The target is a DUF1772 domain-containing protein from Mycobacteriales.

Target sequence: MRLSKRDVPLIASAALFVVSQANIVRLLGPAGPRVLEVQTAWSARRYREILEKMDVRETARFRSHYYPDFVHPAIYAVALRAGAERLGELMPIPPATARVLALAPVLSAAGDYVENIVGLHLLDRPEHITDSVVRATSAVSIAKWTLALGSLGYLTAGFGSVLVRSIRR

Starting antibody Fv, with heavy (HC) and light (LC) chains each numbered sequentially: VH: EVQLQQSGAELVRAGSSVKMSCKASGYTFTYYGINWVKQRPGQGLEWIGYINPDSGNTKYNEKFKGKTTLTVDKSSSTAYMQLRSLTSEDSAVYFCARRNIYSPASEDFYWGQGTTLTVSS VL: DISMTQGTSSLSARLGDRVTISCRASQDIDKFINWYQQKPDGTVSLLIYYTGHLASGVPSRFSGSGSGTDYSLTISTLEQEDIATYFCQQLDSSPLTFGGGTKLEIK

A model of the two together, with the target as the first chain:
Amino acid sequence: MRLSKRDVPLIASAALFVVSQANIVRLLGPAGPRVLEVQTAWSARRYREILEKMDVRETARFRSHYYPDFVHPAIYAVALRAGAERLGELMPIPPATARVLALAPVLSAAGDYVENIVGLHLLDRPEHITDSVVRATSAVSIAKWTLALGSLGYLTAGFGSVLVRSIRR
Amino acid sequence: EVQLQQSGAELVRAGSSVKMSCKASGYTFTYYGINWVKQRPGQGLEWIGYINPDSGNTKYNEKFKGKTTLTVDKSSSTAYMQLRSLTSEDSAVYFCARRNIYSPASEDFYWGQGTTLTVSS
Amino acid sequence: DISMTQGTSSLSARLGDRVTISCRASQDIDKFINWYQQKPDGTVSLLIYYTGHLASGVPSRFSGSGSGTDYSLTISTLEQEDIATYFCQQLDSSPLTFGGGTKLEIK
Repeated sequence: MRLSKRDVPLIASAALFVVSQANIVRLLGPAGPRVLEVQTAWSARRYREILEKMDVRETARFRSHYYPDFVHPAIYAVALRAGAERLGELMPIPPATARVLALAPVLSAAGDYVENIVGLHLLDRPEHITDSVVRATSAVSIAKWTLALGSLGYLTAGFGSVLVRSIRR
Repeated sequence: EVQLQQSGAELVRAGSSVKMSCKASGYTFTYYGINWVKQRPGQGLEWIGYINPDSGNTKYNEKFKGKTTLTVDKSSSTAYMQLRSLTSEDSAVYFCARRNIYSPASEDFYWGQGTTLTVSS
Repeated sequence: DISMTQGTSSLSARLGDRVTISCRASQDIDKFINWYQQKPDGTVSLLIYYTGHLASGVPSRFSGSGSGTDYSLTISTLEQEDIATYFCQQLDSSPLTFGGGTKLEIK
């Protein structure tokens, strides 16, 4: 692949994502599995059960991870958009697909911000852990994961295709 | 508005058991955990354990595990602590305290007035 | 178990003095510490949570600080109503141990 002005923002944002992800994983420690579990809970009872798996230290770590997680979505959104822009230099992308790749990371990040605000609120106000709130926030979580992983999947396949073609037979 | 009303002072004989109560009002009882704390004169405060009134799940300080049983009655919004095989070392003031179990470092922390237990030989 | 050591068990100060009460943990507790006030009548209430956050209704003359293993509670201008025993408690790991308490008296 040839170097491009778009390689710098892609590489920089990817590196920052790795650092940010590693930091959140280390902050969470043994509380790490609880994050995805609460994001996919479909009842207040299940949500409360997941929180109760954590001891006092794990609960405090789980709460603390929300704060760097307000920065993390911006980082991955920038990385995914930078990847889409770079891929567009390397292969044709249909205009509708290009628009989705431009918007999906931003919408995914917005979903993450909503999720973080609700998550912190529910920890502080347990009376608001209701079936309707849990289902709404879990629907947001599923939508954001679909958008982010869909974007990542397309970009991975696209760059893989470009690499295969550049290795001439 | 949040109140934890504990049962009255107890004078009991060594070797017997006692069950003291902590009645909650001003909030939905099942949403917050109840902690129990022992205070002997000159010994400071000791955390006994807690109970989640919704699930009935408990966690005990190992020091108290064979000594104490924590229970709740959801219909009366009351938490109970039973102490068994009483000795003079159990003479103390016992507090219940409400805590948000999902945010342990939060301002949601309210104490009852304490129950004085005197164990006679 | 994490032991919590308060530097003094008793402290005398004059009205208007600045008073600092220390609390040391046996290991890093990552700012997961609360402070409680026990009045002479036996009433206990939360004063400060998560190192430095004032509970609702607590006067601004109270403050908390620290990190790692070393924490403190400060009363900027001591008042008569501040006569009490002050306890720290760590919330990092079970059992949720308390400091030994510091009884504050007016000279």

All structures and binding outcomes here are computational estimates, and none has been measured.

## Variant 1

With HC I101W and LC L96F, predicted binding is weaker than for the starting design. HC I101 only grazes target E52 and T59, and LC L96 has no consistent contact. The variant cannot be placed reliably on the target, perhaps because the larger rings crowd the binding loops.

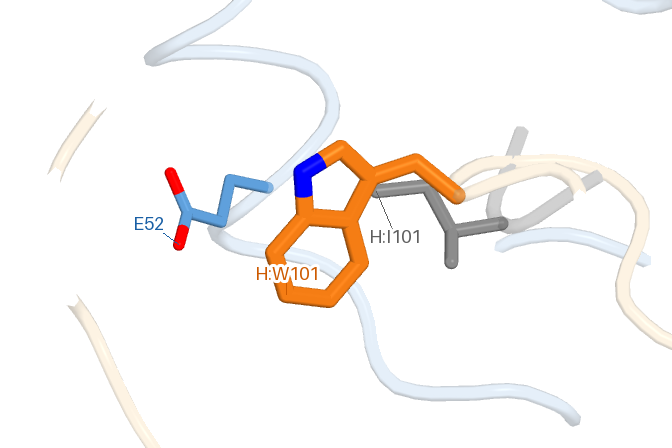
HC I101W near target E52, with the old side chain gray, the new one orange and target residues blue. Here and below, any dashes link polar atoms that lie close in one sampled model; some don't hold up in repeat predictions, and the text doesn't count them.

## Variant 2

HC D54Y with HC Y102F is computed to be favorable, and both changes are carried forward. HC D54 hardly reaches target R48, whereas tyrosine lies against R45 and R48, a common pairing of ring and arginine. HC F102, lacking the hydroxyl, keeps target L51, L123 and P126 and adds E52 and I129, a mostly nonpolar patch. Either change could explain the gain.

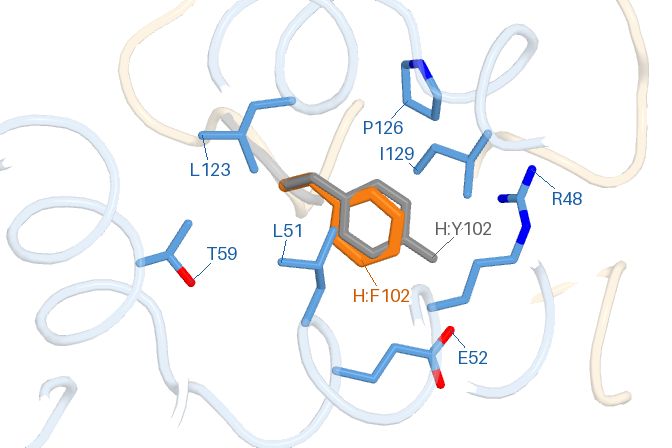
HC Y102F among target L51, E52, L123, P126 and I129.

## Variant 3

HC Y32G and LC L91P give much lower predicted affinity than the best design so far. HC Y32 rests on target P126 and hydrogen-bonds to E127, while LC L91 brushes target V56. No dependable complex emerges. Glycine removes the ring and hydroxyl, and proline may distort the LC loop.

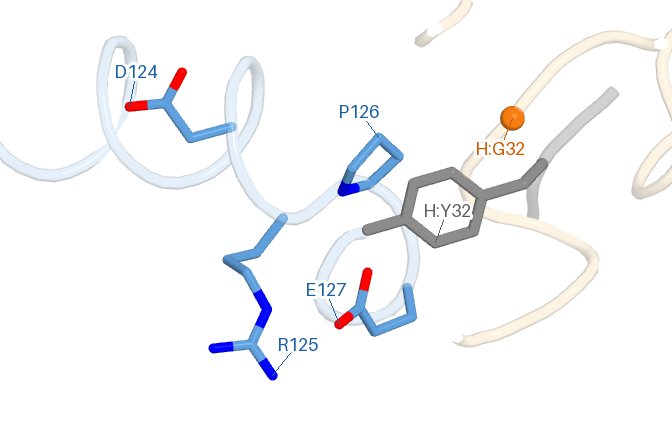
HC Y32G beside target D124, R125, P126 and E127.

## Variant 4

HC S55N and HC S103A leave predicted binding essentially unchanged, and neither is kept. HC 55 goes from no regular contact to a faint one with target E52. HC 103 trades its hydrogen bond to target D124 for marginal contact with T59, L123 and D124, suggesting that the bond is dispensable.

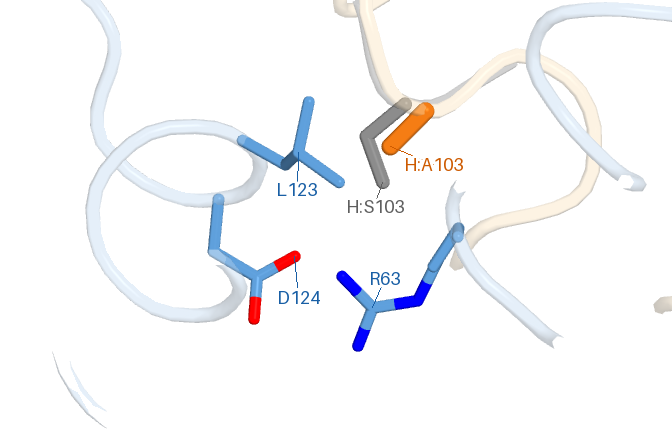
HC S103A near target R63, L123 and D124.

## Variant 5

Combining HC N100Y with HC F102T is computed to be strongly unfavorable. HC N100 hydrogen-bonds to the backbone of target L123 and sits against P126, and HC F102 covers both residues. The variant's placement is uncertain. Tyrosine may misfit the backbone site, or threonine may be too small and polar to replace a ring.

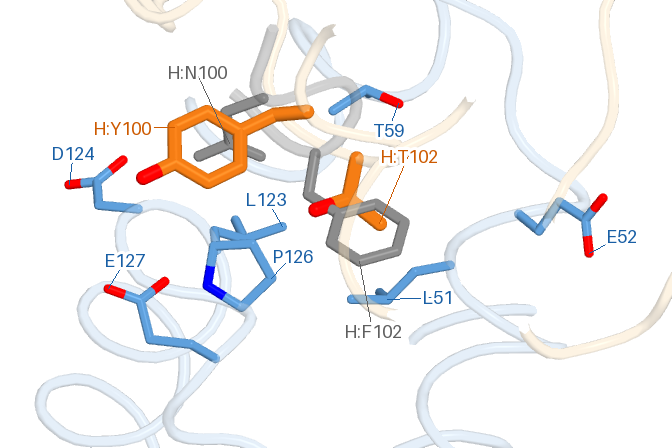
HC F102T and N100Y with target L51, E52, L123, D124 and P126.

## Variant 6

For HC N100W with LC F32Y, predicted binding is far weaker. Tryptophan replaces the small amide bonded to target L123, and a hydroxyl joins the LC ring that lies on target V56, R57 and A60. Crowding at HC 100 is plausible, but there is no trustworthy structure and the changes are not separated.

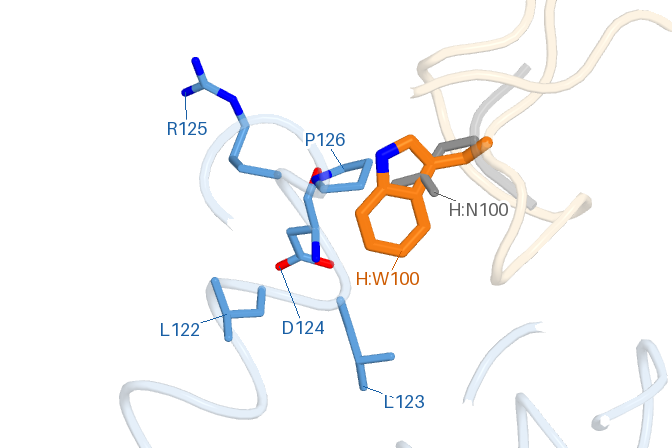
HC N100W beside target L122 through P126.

## Variant 7

HC S103R alone lowers predicted affinity. The serine's hydrogen bond to target D124 gives way to a salt bridge and packing with the same residue, but the arginine also approaches target R63. Repulsion between these positive charges may outweigh the new ion pair.

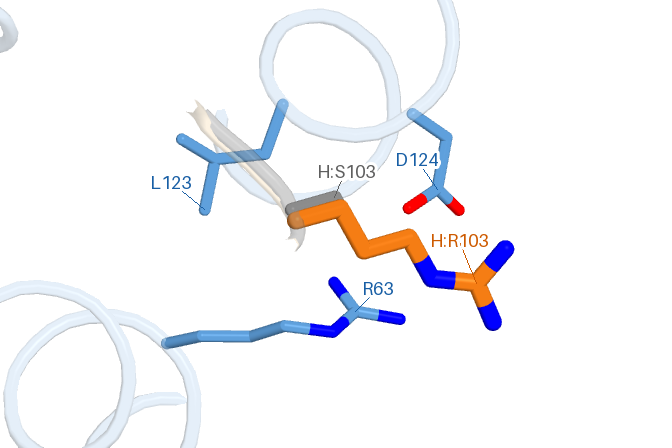
HC S103R with target R63, L123 and D124.

## Variant 8

HC F102V together with LC F32Y makes predicted binding much weaker, and no reliable arrangement is found. Valine is hydrophobic but probably too short to span target L51, L123, P126 and I129 as phenylalanine does. The added LC hydroxyl, near target V56, R57 and A60, could also contribute.

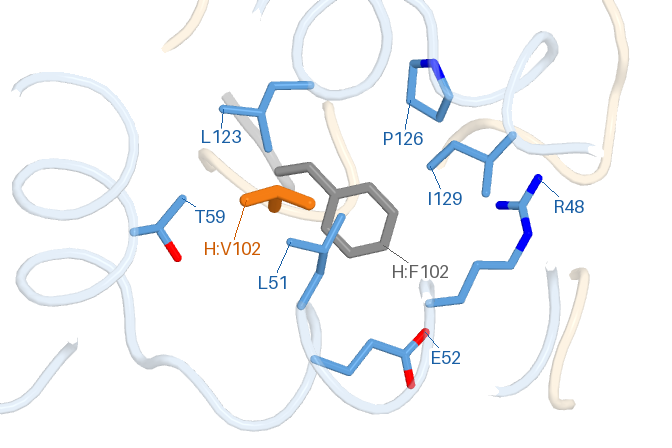
HC F102V, laid onto the earlier design's pose, with target L51, L123, P126 and I129.

## Variant 9

The pair HC N100Q and LC L91M is computed to be highly unfavorable. Glutamine keeps the amide but adds a carbon, which may spoil the hydrogen bond to the target L123 backbone. LC L91 only skims target V56, though with the new complex unresolved, methionine could also be responsible.

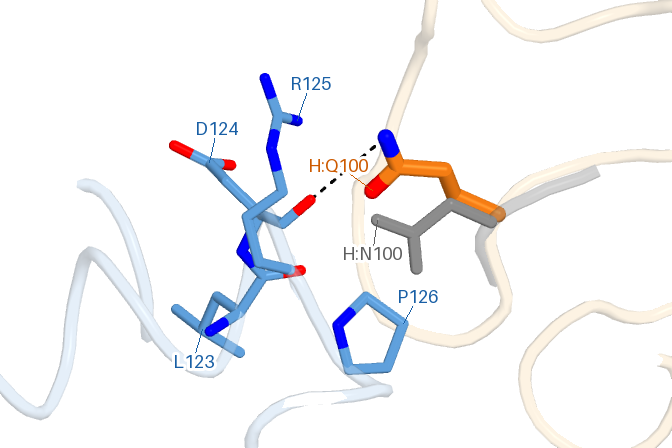
HC N100Q near target L123, D124, R125 and P126.

## Variant 10

With HC Y31I and HC S103M, predicted affinity is lower. HC I31 retains target P126 and E127 but loses the ring's contact with R48. HC M103 meets target T59 and R63 instead of bonding to D124. HC F102 also loses target L123, and HC P104 loses target T59, suggesting that the loop shifts.

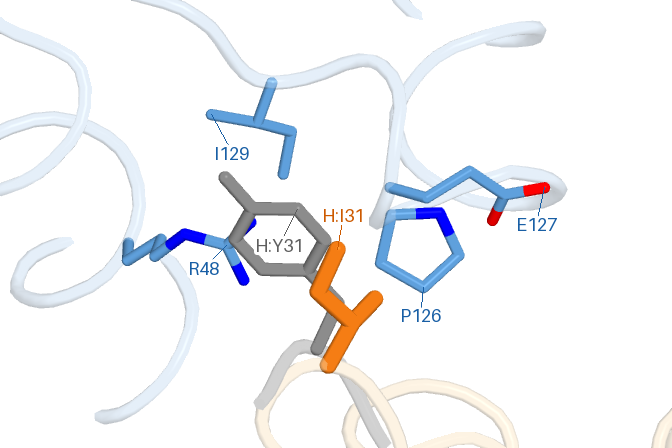
HC Y31I with target R48, P126, E127 and I129.

## Variant 11

HC F102Y plus HC P104L gives far weaker predicted binding and no credible bound structure. HC P104 normally sits against target V56 and T59. Because the starting design accommodates tyrosine at HC 102, the bulkier, more flexible leucine is the likelier cause, though it is not tested alone.

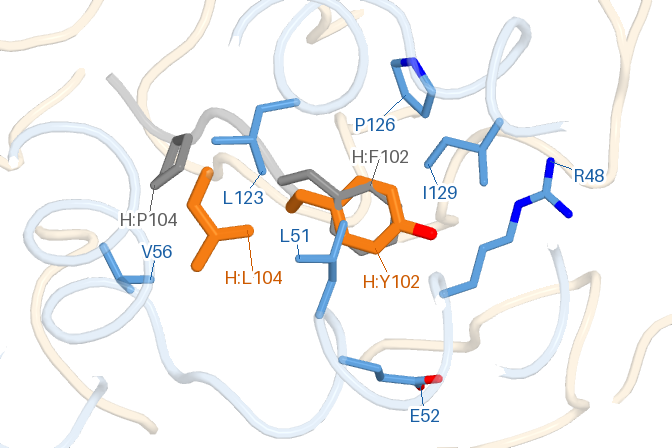
HC F102Y and P104L with target L51, V56, L123, P126 and I129.

## Variant 12

HC I101P raises predicted affinity and joins the best design so far. Its own contacts stay slight, moving from target E52 and T59 to P126. Elsewhere, HC S55 and N57 gain hydrogen bonds to target E52, and HC N100 gains one to the target D124 backbone. Meanwhile HC F102, HC P104 and LC D28 lose contacts with target E52, T59 and R57, respectively. Proline may help indirectly, by holding the loop in a suitable shape.

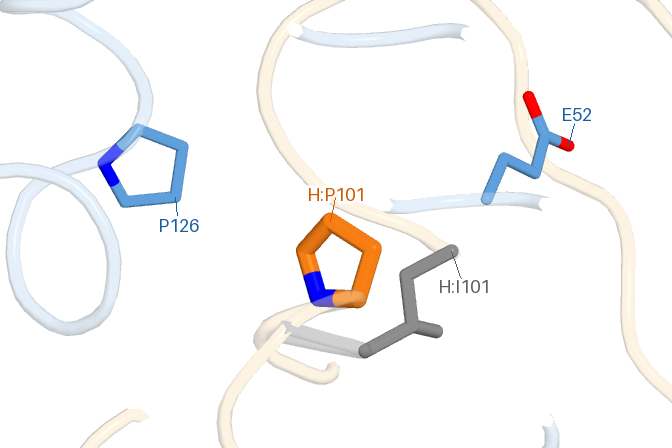
HC I101P near target E52 and P126.

## Variant 13

On its own, HC F102I is computed to be strongly unfavorable. The phenylalanine contacts target L51, L123, P126 and I129, whereas the isoleucine variant has no well-defined placement. In line with the threonine and valine variants, this suggests that the patch needs a flat ring, beyond hydrophobicity alone.

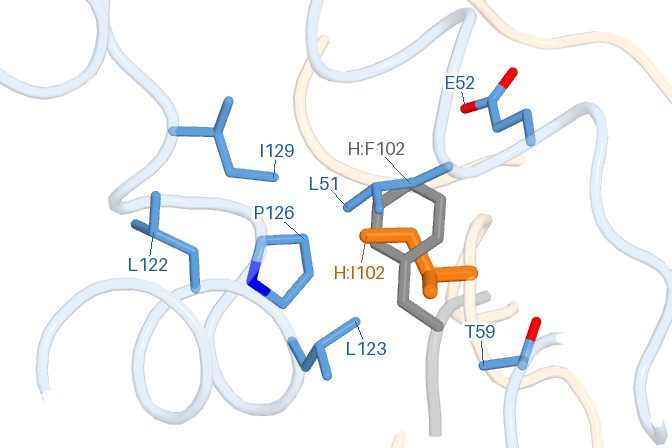
HC F102I among target L51, L123, P126 and I129.

## Variant 14

After HC F102Y and HC P104S, predicted affinity is about the same, and the changes are dropped. Tyrosine keeps the phenylalanine's partners. HC S104 has looser contact with target V56 than proline does, while HC S103 gains a hydrogen bond to target R63. This points further to leucine as the problem in variant 11.

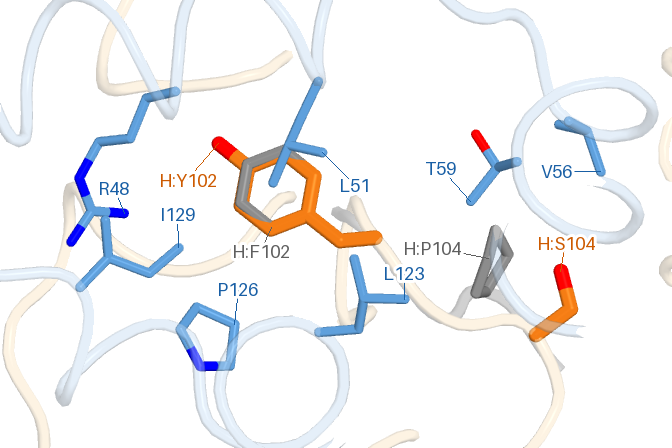
HC F102Y and P104S with target L51, V56, T59, L123 and P126.

## Variant 15

HC S55F and HC N100H strengthen predicted binding, and both are kept. HC 55 exchanges a hydrogen bond to target E52 for packing across R45, R48, E49 and E52, whose side-chain carbons can support a ring. HC H100 preserves the bonds to the target L123 and D124 backbone and the contact with P126.

HC Y31 switches from packing against target R48 to bonding it through its own backbone. Target E52 regains HC F102 but loses its bond to HC N57, and LC D28 bonds to target R57 again. The new ring at HC 55 may matter, but neither change is isolated.

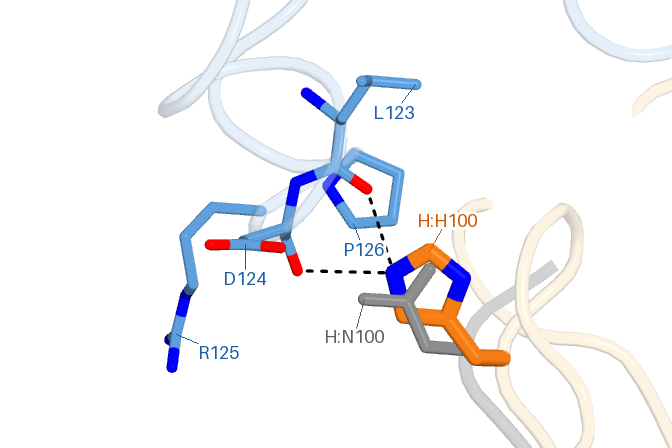
HC N100H beside target L123, D124, R125 and P126.

## Variant 16

With HC T30D and HC S103I, predicted affinity is higher, so both carry forward. HC 30 loses its faint contact with target R48. HC 103, previously just reaching target T59, now also brushes R63, L123 and D124. These marginal contacts do not explain the gain. It may arise elsewhere, as HC Y31 again lies against target R48 and LC D30 forms a salt bridge with target R57.

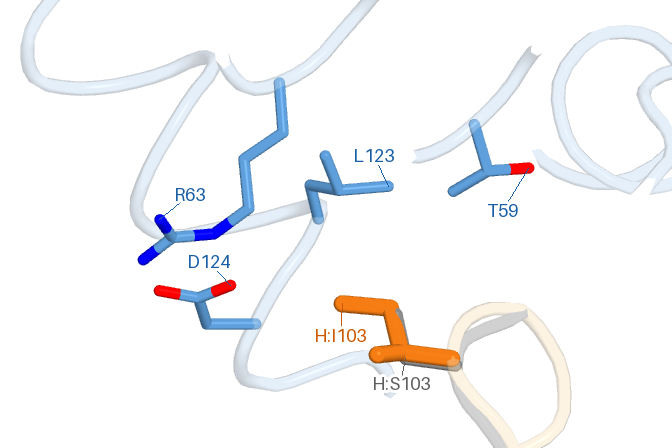
HC S103I near target T59, R63, L123 and D124.

## The resulting design

Variant 16 is the overall best, with far stronger predicted binding than the start and a confidently modelled interface. It carries HC T30D, D54Y, S55F, N100H, I101P, Y102F and S103I, with the LC unchanged.

Final sequence: VH: EVQLQQSGAELVRAGSSVKMSCKASGYTFDYYGINWVKQRPGQGLEWIGYINPYFGNTKYNEKFKGKTTLTVDKSSSTAYMQLRSLTSEDSAVYFCARRHPFIPASEDFYWGQGTTLTVSS VL: DISMTQGTSSLSARLGDRVTISCRASQDIDKFINWYQQKPDGTVSLLIYYTGHLASGVPSRFSGSGSGTDYSLTISTLEQEDIATYFCQQLDSSPLTFGGGTKLEIK

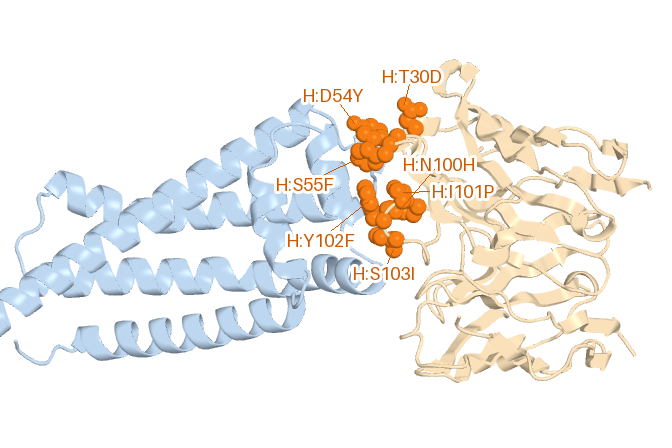
The whole final complex, with the target pale blue, the binder pale orange and side chains that differ from the start as orange spheres.

## What this target wants

Most clearly, the predictions favor phenylalanine or tyrosine at HC 102, against target L51, L123, P126 and I129. They also favor rings at HC 54 and 55 along the target helix from R45 to E52, a compact hydrogen-bonding histidine or asparagine at HC 100 facing the target L123 and D124 backbone, and proline at HC 101.

The favored design retains HC Y31 and Y32 around target R48, P126 and E127, and HC N52 bonded to target E52. LC F32 covers target V56, R57 and A60, while acidic LC D30 and D92 pair with target R57.

The predictions argue against isoleucine at HC 102 and arginine at HC 103. With less certainty, since these come from paired changes, they also disfavor valine or threonine at HC 102, losing the rings at HC 31 or 32, tryptophan at HC 101, methionine at HC 103, leucine at HC 104, and glutamine, tyrosine or tryptophan at HC 100.